# Side-chain substitutions in a minibinder against UbiT

A protein surface that mixes nonpolar side chains with charges of both signs poses a chemical problem: a binder that covers it displaces water from greasy and polar groups alike. The site considered here is such a surface, on the ubiquinone biosynthesis accessory factor UbiT from Burkholderiales. All structures and outcomes below are computed, and none is measured in a laboratory.

Target sequence: MNASPYRLPAPVRHVLSRLPGRPGAWLFAAGLNAGLKPHLDDDSRAQLLRKRLRLAVLDAGVTFDVAWNGRSFAAVTSKTAPDVVIGATLYDLGLLATRREDPDTLFFSRRLVMEGDTELGLLIKNTLDAIDR

Starting 70-residue minibinder: PPVMDMFSPANRAYLERELARFAREQGLDPEAVLELAERYLQGLDVDPRDPFYVPLFLSYFRKRVIRARQ

Folding the sequences together gives this model.
Amino acid sequence: MNASPYRLPAPVRHVLSRLPGRPGAWLFAAGLNAGLKPHLDDDSRAQLLRKRLRLAVLDAGVTFDVAWNGRSFAAVTSKTAPDVVIGATLYDLGLLATRREDPDTLFFSRRLVMEGDTELGLLIKNTLDAIDR
Amino acid sequence: PPVMDMFSPANRAYLERELARFAREQGLDPEAVLELAERYLQGLDVDPRDPFYVPLFLSYFRKRVIRARQ
Repeated sequence: MNASPYRLPAPVRHVLSRLPGRPGAWLFAAGLNAGLKPHLDDDSRAQLLRKRLRLAVLDAGVTFDVAWNGRSFAAVTSKTAPDVVIGATLYDLGLLATRREDPDTLFFSRRLVMEGDTELGLLIKNTLDAIDR
Repeated sequence: PPVMDMFSPANRAYLERELARFAREQGLDPEAVLELAERYLQGLDVDPRDPFYVPLFLSYFRKRVIRARQ
């Protein structure tokens, strides 16, 4: 269990655990629409259709679900398992969002966790690689 | 022993096939590419049971080789 050598202090984890699921998922969806959506080709969009992606913020203990509705990523709620889970600490998500770290580096150091549909996970990772590298 | 032996036979076969295909596309010796991939794996924390491992390694490795040739 060595996802990250860094653990957030208890007061920070407490604040982050109070983030509402829907507004957090809206932010996740907005980030994907700004960063990932412009790099999706028609085949990728077809593969994403009606698939649900979960972001797990591992150190905050929260998850956010989004789905591709044919035009954009939208925040969703569901009681069923998502098609793919991508998990990281808030710090490592920040590194990815600010392009300070490569998702491959995080994966191979066990800081980025991926579960579920392998083809969907690869699609997301390969699309991220196409963004300004 | 080679780190590639840690993978299931199916994953190893897939990995070797994709490395050979990549080598041909790049005009490189397939055996040299296989040896280079093994050296990369020796430097990584390998999880042979993770279904994402081999596909993500291939993506990572191809990217590194292409960048090194530029």

The binder meets the target with its third helix and the preceding loop. Across from them lie the target's nonpolar Phe107, Phe108 and Met114, its basic Arg110 and Lys125, and its acidic Asp102, Asp104 and Asp129. Each step alters the binder and is compared with the parent sequence, the best design up to that point.

## Step 1: Leu56→Lys

Binder Leu56, in helix 3, rests against target Phe107 and Lys125. Replacing it with lysine is predicted to weaken binding greatly, and the parent sequence stands. The variant has no reliably modelled pose. A positive charge is probably ill suited to a nonpolar contact next to the target's own lysine.

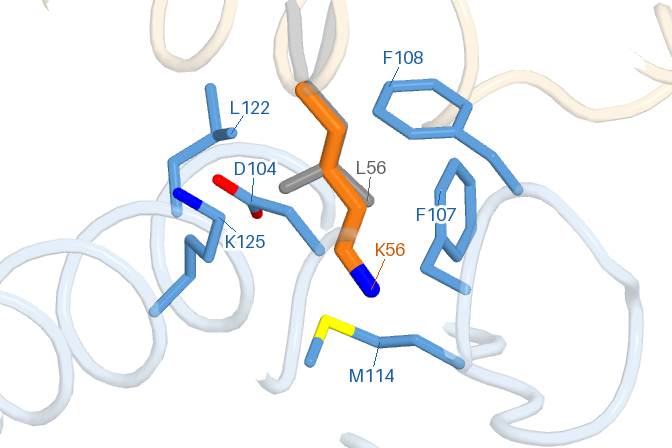
Leu56→Lys, with the old side chain in gray, the new one in orange, and target residues including Phe107 and Lys125 in blue. The close-ups each come from a single predicted structure, whose polar contacts are dashed; the description keeps to bonds found in a majority of the models.

## Step 2: Tyr60→Leu

Further along helix 3, Tyr60 contacts target Asp104 and Phe108. The leucine variant scores above the parent sequence and replaces it. Leucine keeps the same partners while its neighbors adjust: binder Phe52 reaches target Leu122, binder Leu56 reaches target Phe108, and binder Ser59 hydrogen-bonds to target Asp104. Binder Tyr53 loses touch with target Phe107. In this background, the smaller side chain may let the helix settle differently.

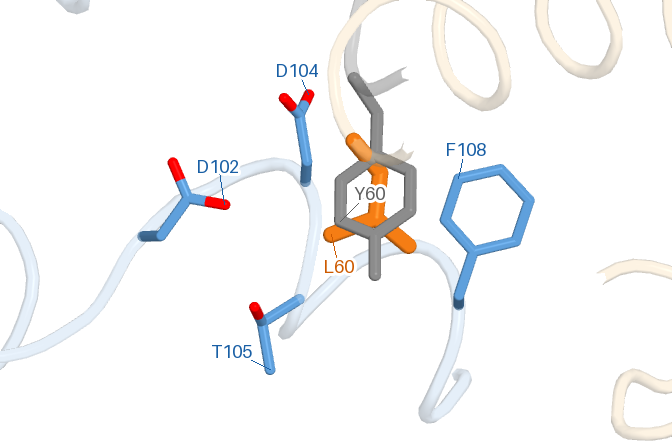
Tyr60→Leu beside target Asp102, Asp104, Thr105 and Phe108.

## Step 3: Phe52→Ile

Binder Phe52, also in helix 3, lies against target Phe107, Met114, Glu115, Thr118, Gly121 and Leu122. Isoleucine is strongly disfavored by the calculation and is not kept. The binder can no longer be placed with confidence. Isoleucine is hydrophobic, but its short, branched shape probably cannot cover the surface that a flat ring does.

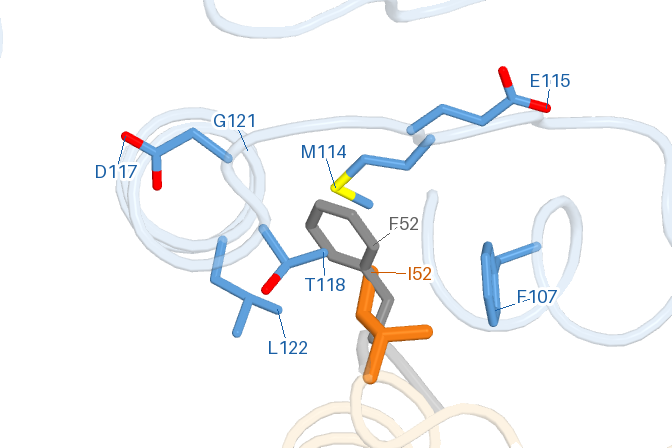
Phe52→Ile among target Phe107, Met114, Thr118 and Leu122.

## Step 4: Tyr14→Arg, Tyr53→Phe and Leu60→Tyr

Binder Tyr14, in helix 1, has no steady contact with the target. In helix 3, Tyr53 touches target Phe108, and Leu60, which reverts to tyrosine, touches target Asp104 and Phe108. The combination is predicted to stabilize the complex and becomes the parent sequence.

Arg14 makes no lasting contact either, and Phe53 and Tyr60 keep their predecessors' partners. Relative to the previous parent, binder Asp47 gains a salt bridge to target Arg110, binder Phe52 gains target Asp117, and binder Leu56 gains target Met114. Phe52 gives up target Gly121 and Leu122, and binder Pro55 also leaves Leu122. Shedding a hydroxyl at position 53 may suit a nonpolar contact, but no single substitution can be credited, and the result does not show that tyrosine beats leucine at position 60.

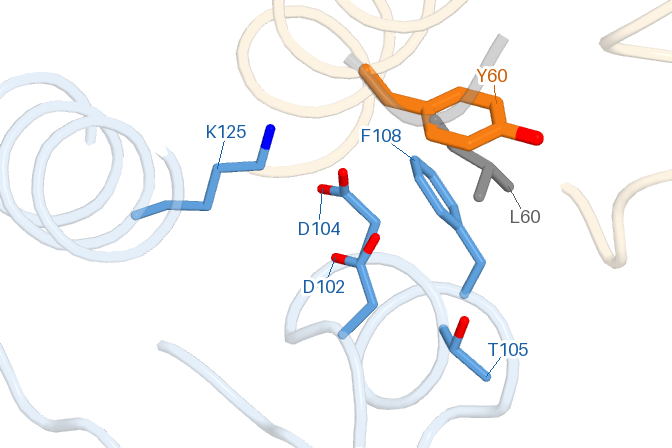
Leu60→Tyr near target Asp104, Phe108 and Lys125.

## Step 5: Met6→Arg

Met6 sits in a loop near the binder's N terminus, with no regular partner on the target. Arginine here is predicted to be harmful, so methionine stays. Arg6 likewise finds no partner, while binder Lys63 loses its packing against target Asp129. The contacts do not explain how the effect arises.

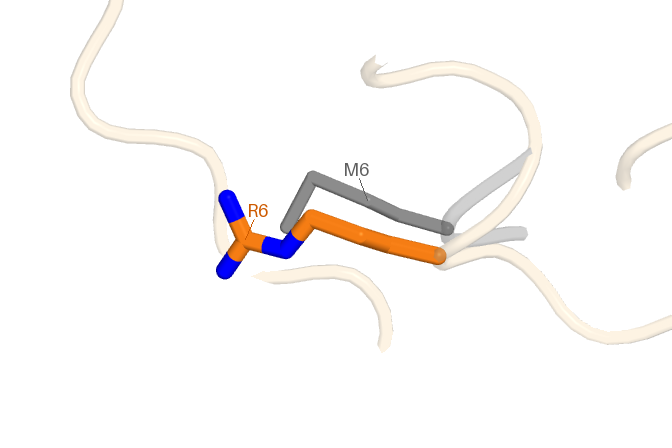
Met6→Arg, with no target residue close enough to be drawn.

## Step 6: Phe53→Lys

The ring of binder Phe53 leans on target Phe108. Lysine in its place is predicted to destabilize the complex severely and is discarded. No dependable arrangement of the two proteins emerges. Since both tyrosine and phenylalanine are accommodated here, the likely cause is the exchange of an aromatic surface for a flexible, charged chain.

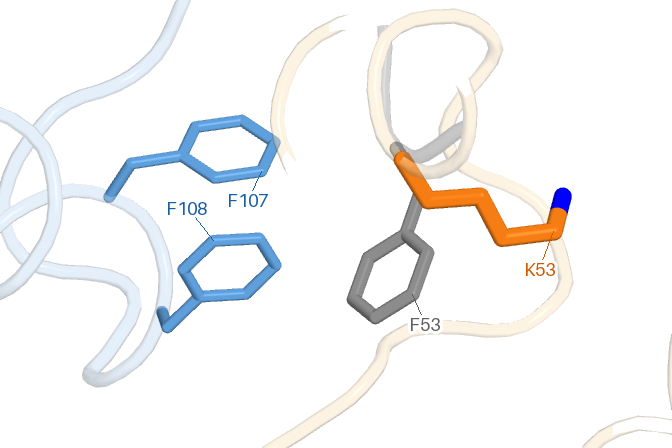
Phe53→Lys next to target Phe107 and Phe108.

## Step 7: Glu35→Ala

Glu35 belongs to the binder's helix 2 and does not steadily touch the target. Alanine is predicted to be harmless but brings no gain, so the parent sequence is unchanged. Ala35 also stays out of the interface, which suggests that the complex depends little on this glutamate.

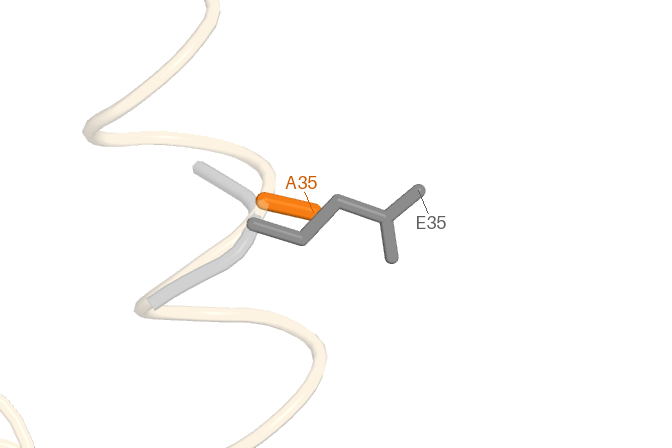
Glu35→Ala, with no target residue within drawing range.

## Step 8: Asp47→Leu

In the loop before helix 3, binder Asp47 forms a salt bridge with target Arg110. The leucine variant scores far below the parent sequence and is dropped. Leu47 only grazes the arginine. Binder Pro55 regains target Leu122, and binder Lys63 stops packing against target Asp129. The penalty plausibly comes from losing a charge pair and placing a greasy group in a polar setting.

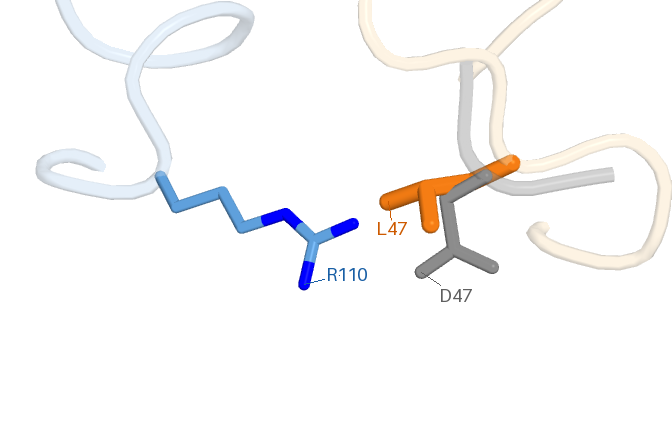
Asp47→Leu opposite target Arg110.

## Step 9: Ala20→Glu, Phe52→Asn and Ser59→Asp

Binder Ala20, in helix 1, has no persistent target contact. Binder Phe52 covers target Phe107 and the stretch from Met114 to Thr118, while binder Ser59, in helix 3, hydrogen-bonds to target Lys125 and Asn126. Together the substitutions are predicted to weaken binding sharply, and none is retained. The resulting pose is too uncertain to interpret. Loss of the ring at position 52 would fit step 3, although the added negative charges may contribute.

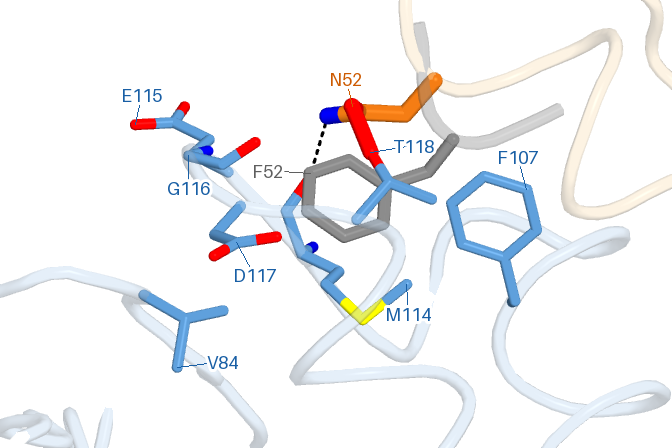
Phe52→Asn with target Val84, Phe107 and Met114 through Thr118.

## Step 10: Asp45→Gly, Asp47→Thr and Phe52→Asn

Binder loop residues Asp45 and Asp47 both form salt bridges with target Arg110, and Asp45 adds a backbone hydrogen bond to it. Binder Phe52 lies on the patch around target Phe107 and Met114. This set is heavily disfavored by the calculation, leaving the parent sequence in place. No trustworthy pose is obtained. The loop's charge pairing and the aromatic ring disappear at once, and either loss might be enough.

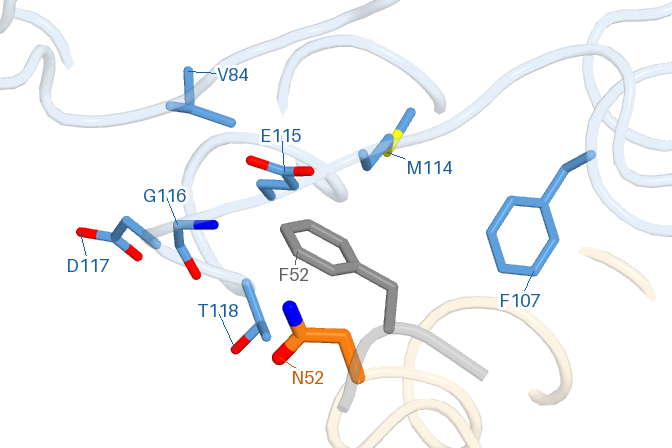
Phe52→Asn, with the variant laid onto the earlier design's pose, near target Phe107 and Met114 through Thr118.

## Step 11: Asp45→Glu

This substitution keeps the charge that binder Asp45 presents to target Arg110 and lengthens the side chain by one methylene group. The variant scores below the parent sequence and is set aside. Glu45 still forms the salt bridge and lies against the arginine, but the backbone hydrogen bond is gone. The loop's geometry therefore appears to matter along with its charge.

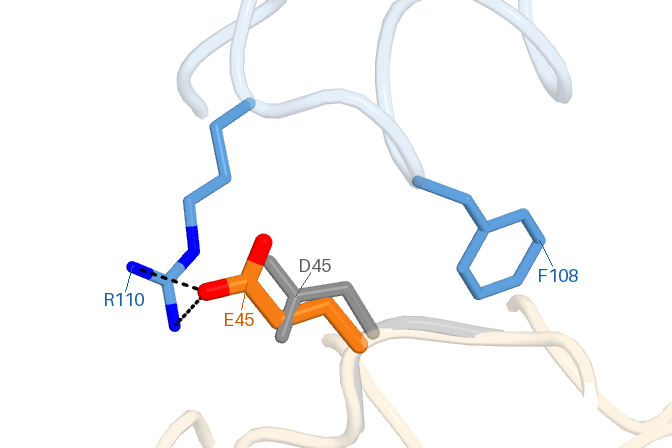
Asp45→Glu beside target Phe108 and Arg110.

## Step 12: Leu15→Met

Leu15, in the binder's helix 1, makes no sustained contact with the target. Methionine is predicted to strengthen binding and is carried into the parent sequence. Met15 has no steady target partner either, so the contacts offer no explanation. An effect on the binder's internal packing is one possibility.

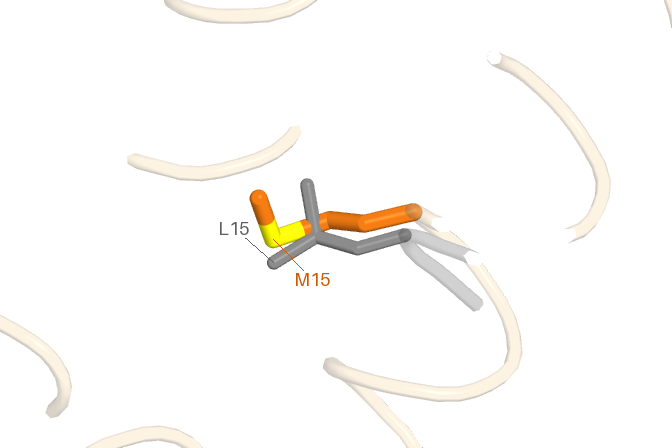
Leu15→Met, with no target residue near enough to appear.

## Step 13: Phe52→Leu

In the new parent sequence, Phe52 touches target Phe107, Met114 through Thr118, and Gly121. Leucine is predicted to be very harmful, and phenylalanine remains. The variant's position on the target is unresolved. As with isoleucine, hydrophobicity alone seems insufficient, pointing to a need for the ring's size and flatness.

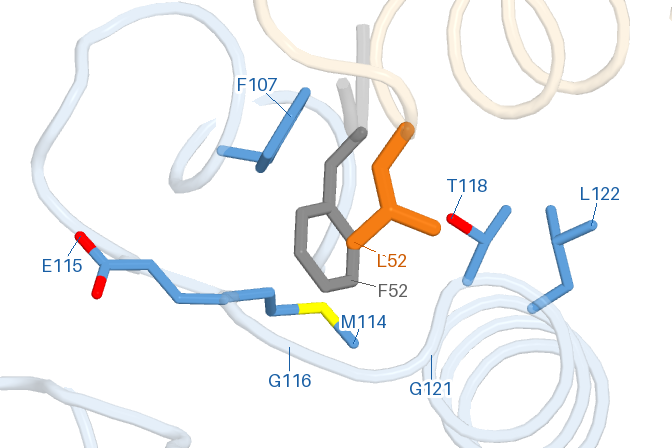
Phe52→Leu among target Phe107, Met114, Thr118 and Gly121.

## Step 14: Ser59→Met

Binder Ser59 makes hydrogen bonds to target Lys125 and Asn126. Methionine is predicted to destabilize the complex and is not adopted. It lies against the same residues without hydrogen bonding. Elsewhere, the backbone hydrogen bond to target Arg110 passes from binder Asp45 to Val46, and binder Asp47 and Pro55 gain packing. Binder Phe52 loses target Asp117, and binder Leu56 loses target Met114. The larger side chain probably both forfeits polar contacts and nudges the helix.

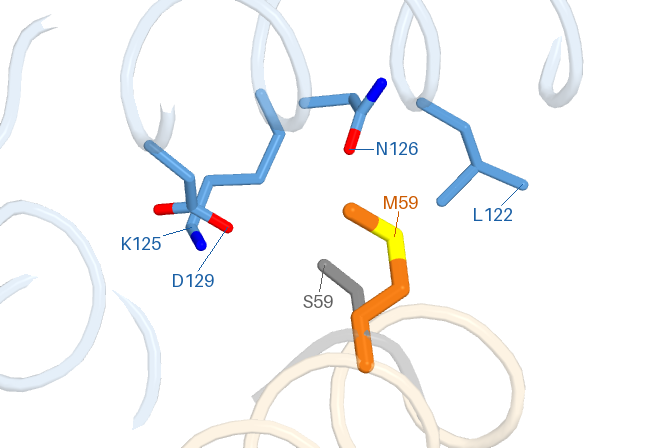
Ser59→Met facing target Leu122, Lys125, Asn126 and Asp129.

## Step 15: Leu41→Met

Binder Leu41, in helix 2, has no consistent target partner. Methionine is disfavored by the calculation, so leucine is kept. Met41 makes no steady contact itself, yet the interface shifts. Binder Val46 meets target Phe107 and Phe108, and binder Pro55 meets target Leu122. Binder Asp47 loses its salt bridge to target Arg110, while binder Phe52 and Leu56 part from target Asp117 and Met114, respectively. Altered packing in helix 2 may displace the adjoining loop.

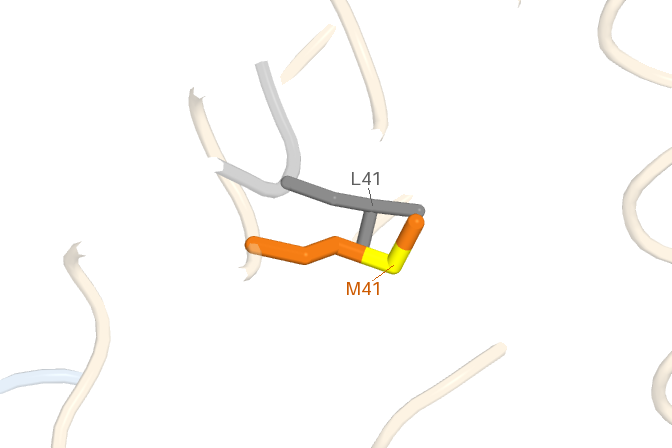
Leu41→Met, with no target residue close enough to be shown.

## Step 16: Asp47→Pro, Phe57→Arg and Lys63→Thr

Binder Asp47 pairs with target Arg110. In the binder's helix 3, Phe57 touches target Phe108, and Lys63 forms salt bridges with target Asp102, Asp104 and Asp129, despite the nearby like charge of target Lys125. The variant scores far below the parent sequence and is not carried forward. No credible pose is found. Lost charge pairs, a constrained loop and a charge placed against the target's Phe108 could all contribute, and their effects cannot be separated.

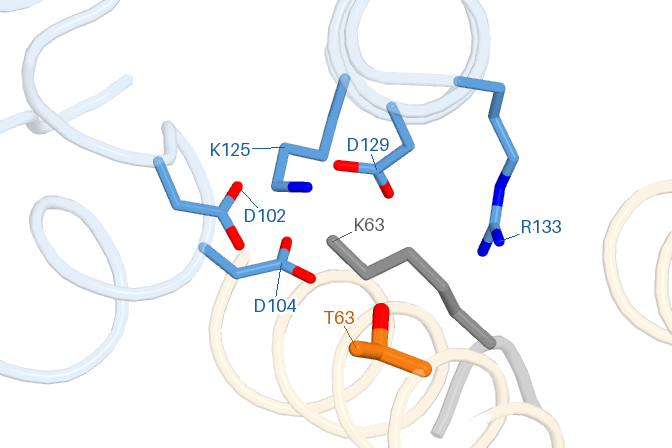
Lys63→Thr near target Asp102, Asp104, Lys125 and Asp129.

## The final design

The best design is the parent sequence established in step 12: PPVMDMFSPANRARMERELARFAREQGLDPEAVLELAERYLQGLDVDPRDPFFVPLFLSYFRKRVIRARQ

It carries Tyr14→Arg, Leu15→Met and Tyr53→Phe, with position 60 back at its original tyrosine. It scores far above the starting design, and its interface is predicted with confidence. Of the changed residues, only Phe53 steadily touches the target, so direct contacts do not fully explain the gain.

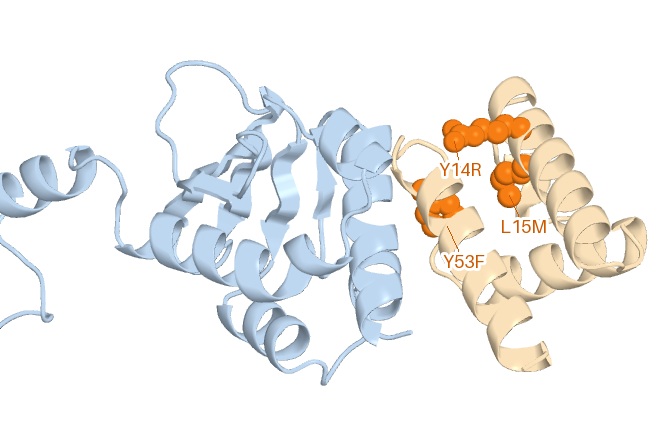
The whole final complex, with the target in pale blue, the binder in pale orange, and side chains that differ from the start as orange spheres.

## What this target wants from a binder

The predictions favor a helix with a nonpolar, largely aromatic face. Binder position 52 does best as phenylalanine, spread over target Phe107 and Met114 through Thr118. An aromatic residue at binder position 53 suits target Phe108, and leucine at 56 suits target Phe107, Met114 and Leu122. Binder Leu44, Phe57 and Tyr60 complete the cover of target Phe108, with leucine also accepted at 60.

Around this core, the favored binder residues are polar: aspartates at 45 and 47 for target Arg110, and a small hydrogen-bonding serine at 59 for target Lys125 and Asn126. Binder Lys63 complements the target's cluster of aspartates, although its contribution, like that of Leu44 and Phe57, is not tested alone.

The predictions disfavor aliphatic replacements at binder position 52, lysine at 53 or 56, leucine at 47, a longer acid at 45 and a bulky nonpolar residue at 59. Positions without steady target contact also call for care, since the same leucine-to-methionine substitution is predicted to be helpful at 15 and harmful at 41.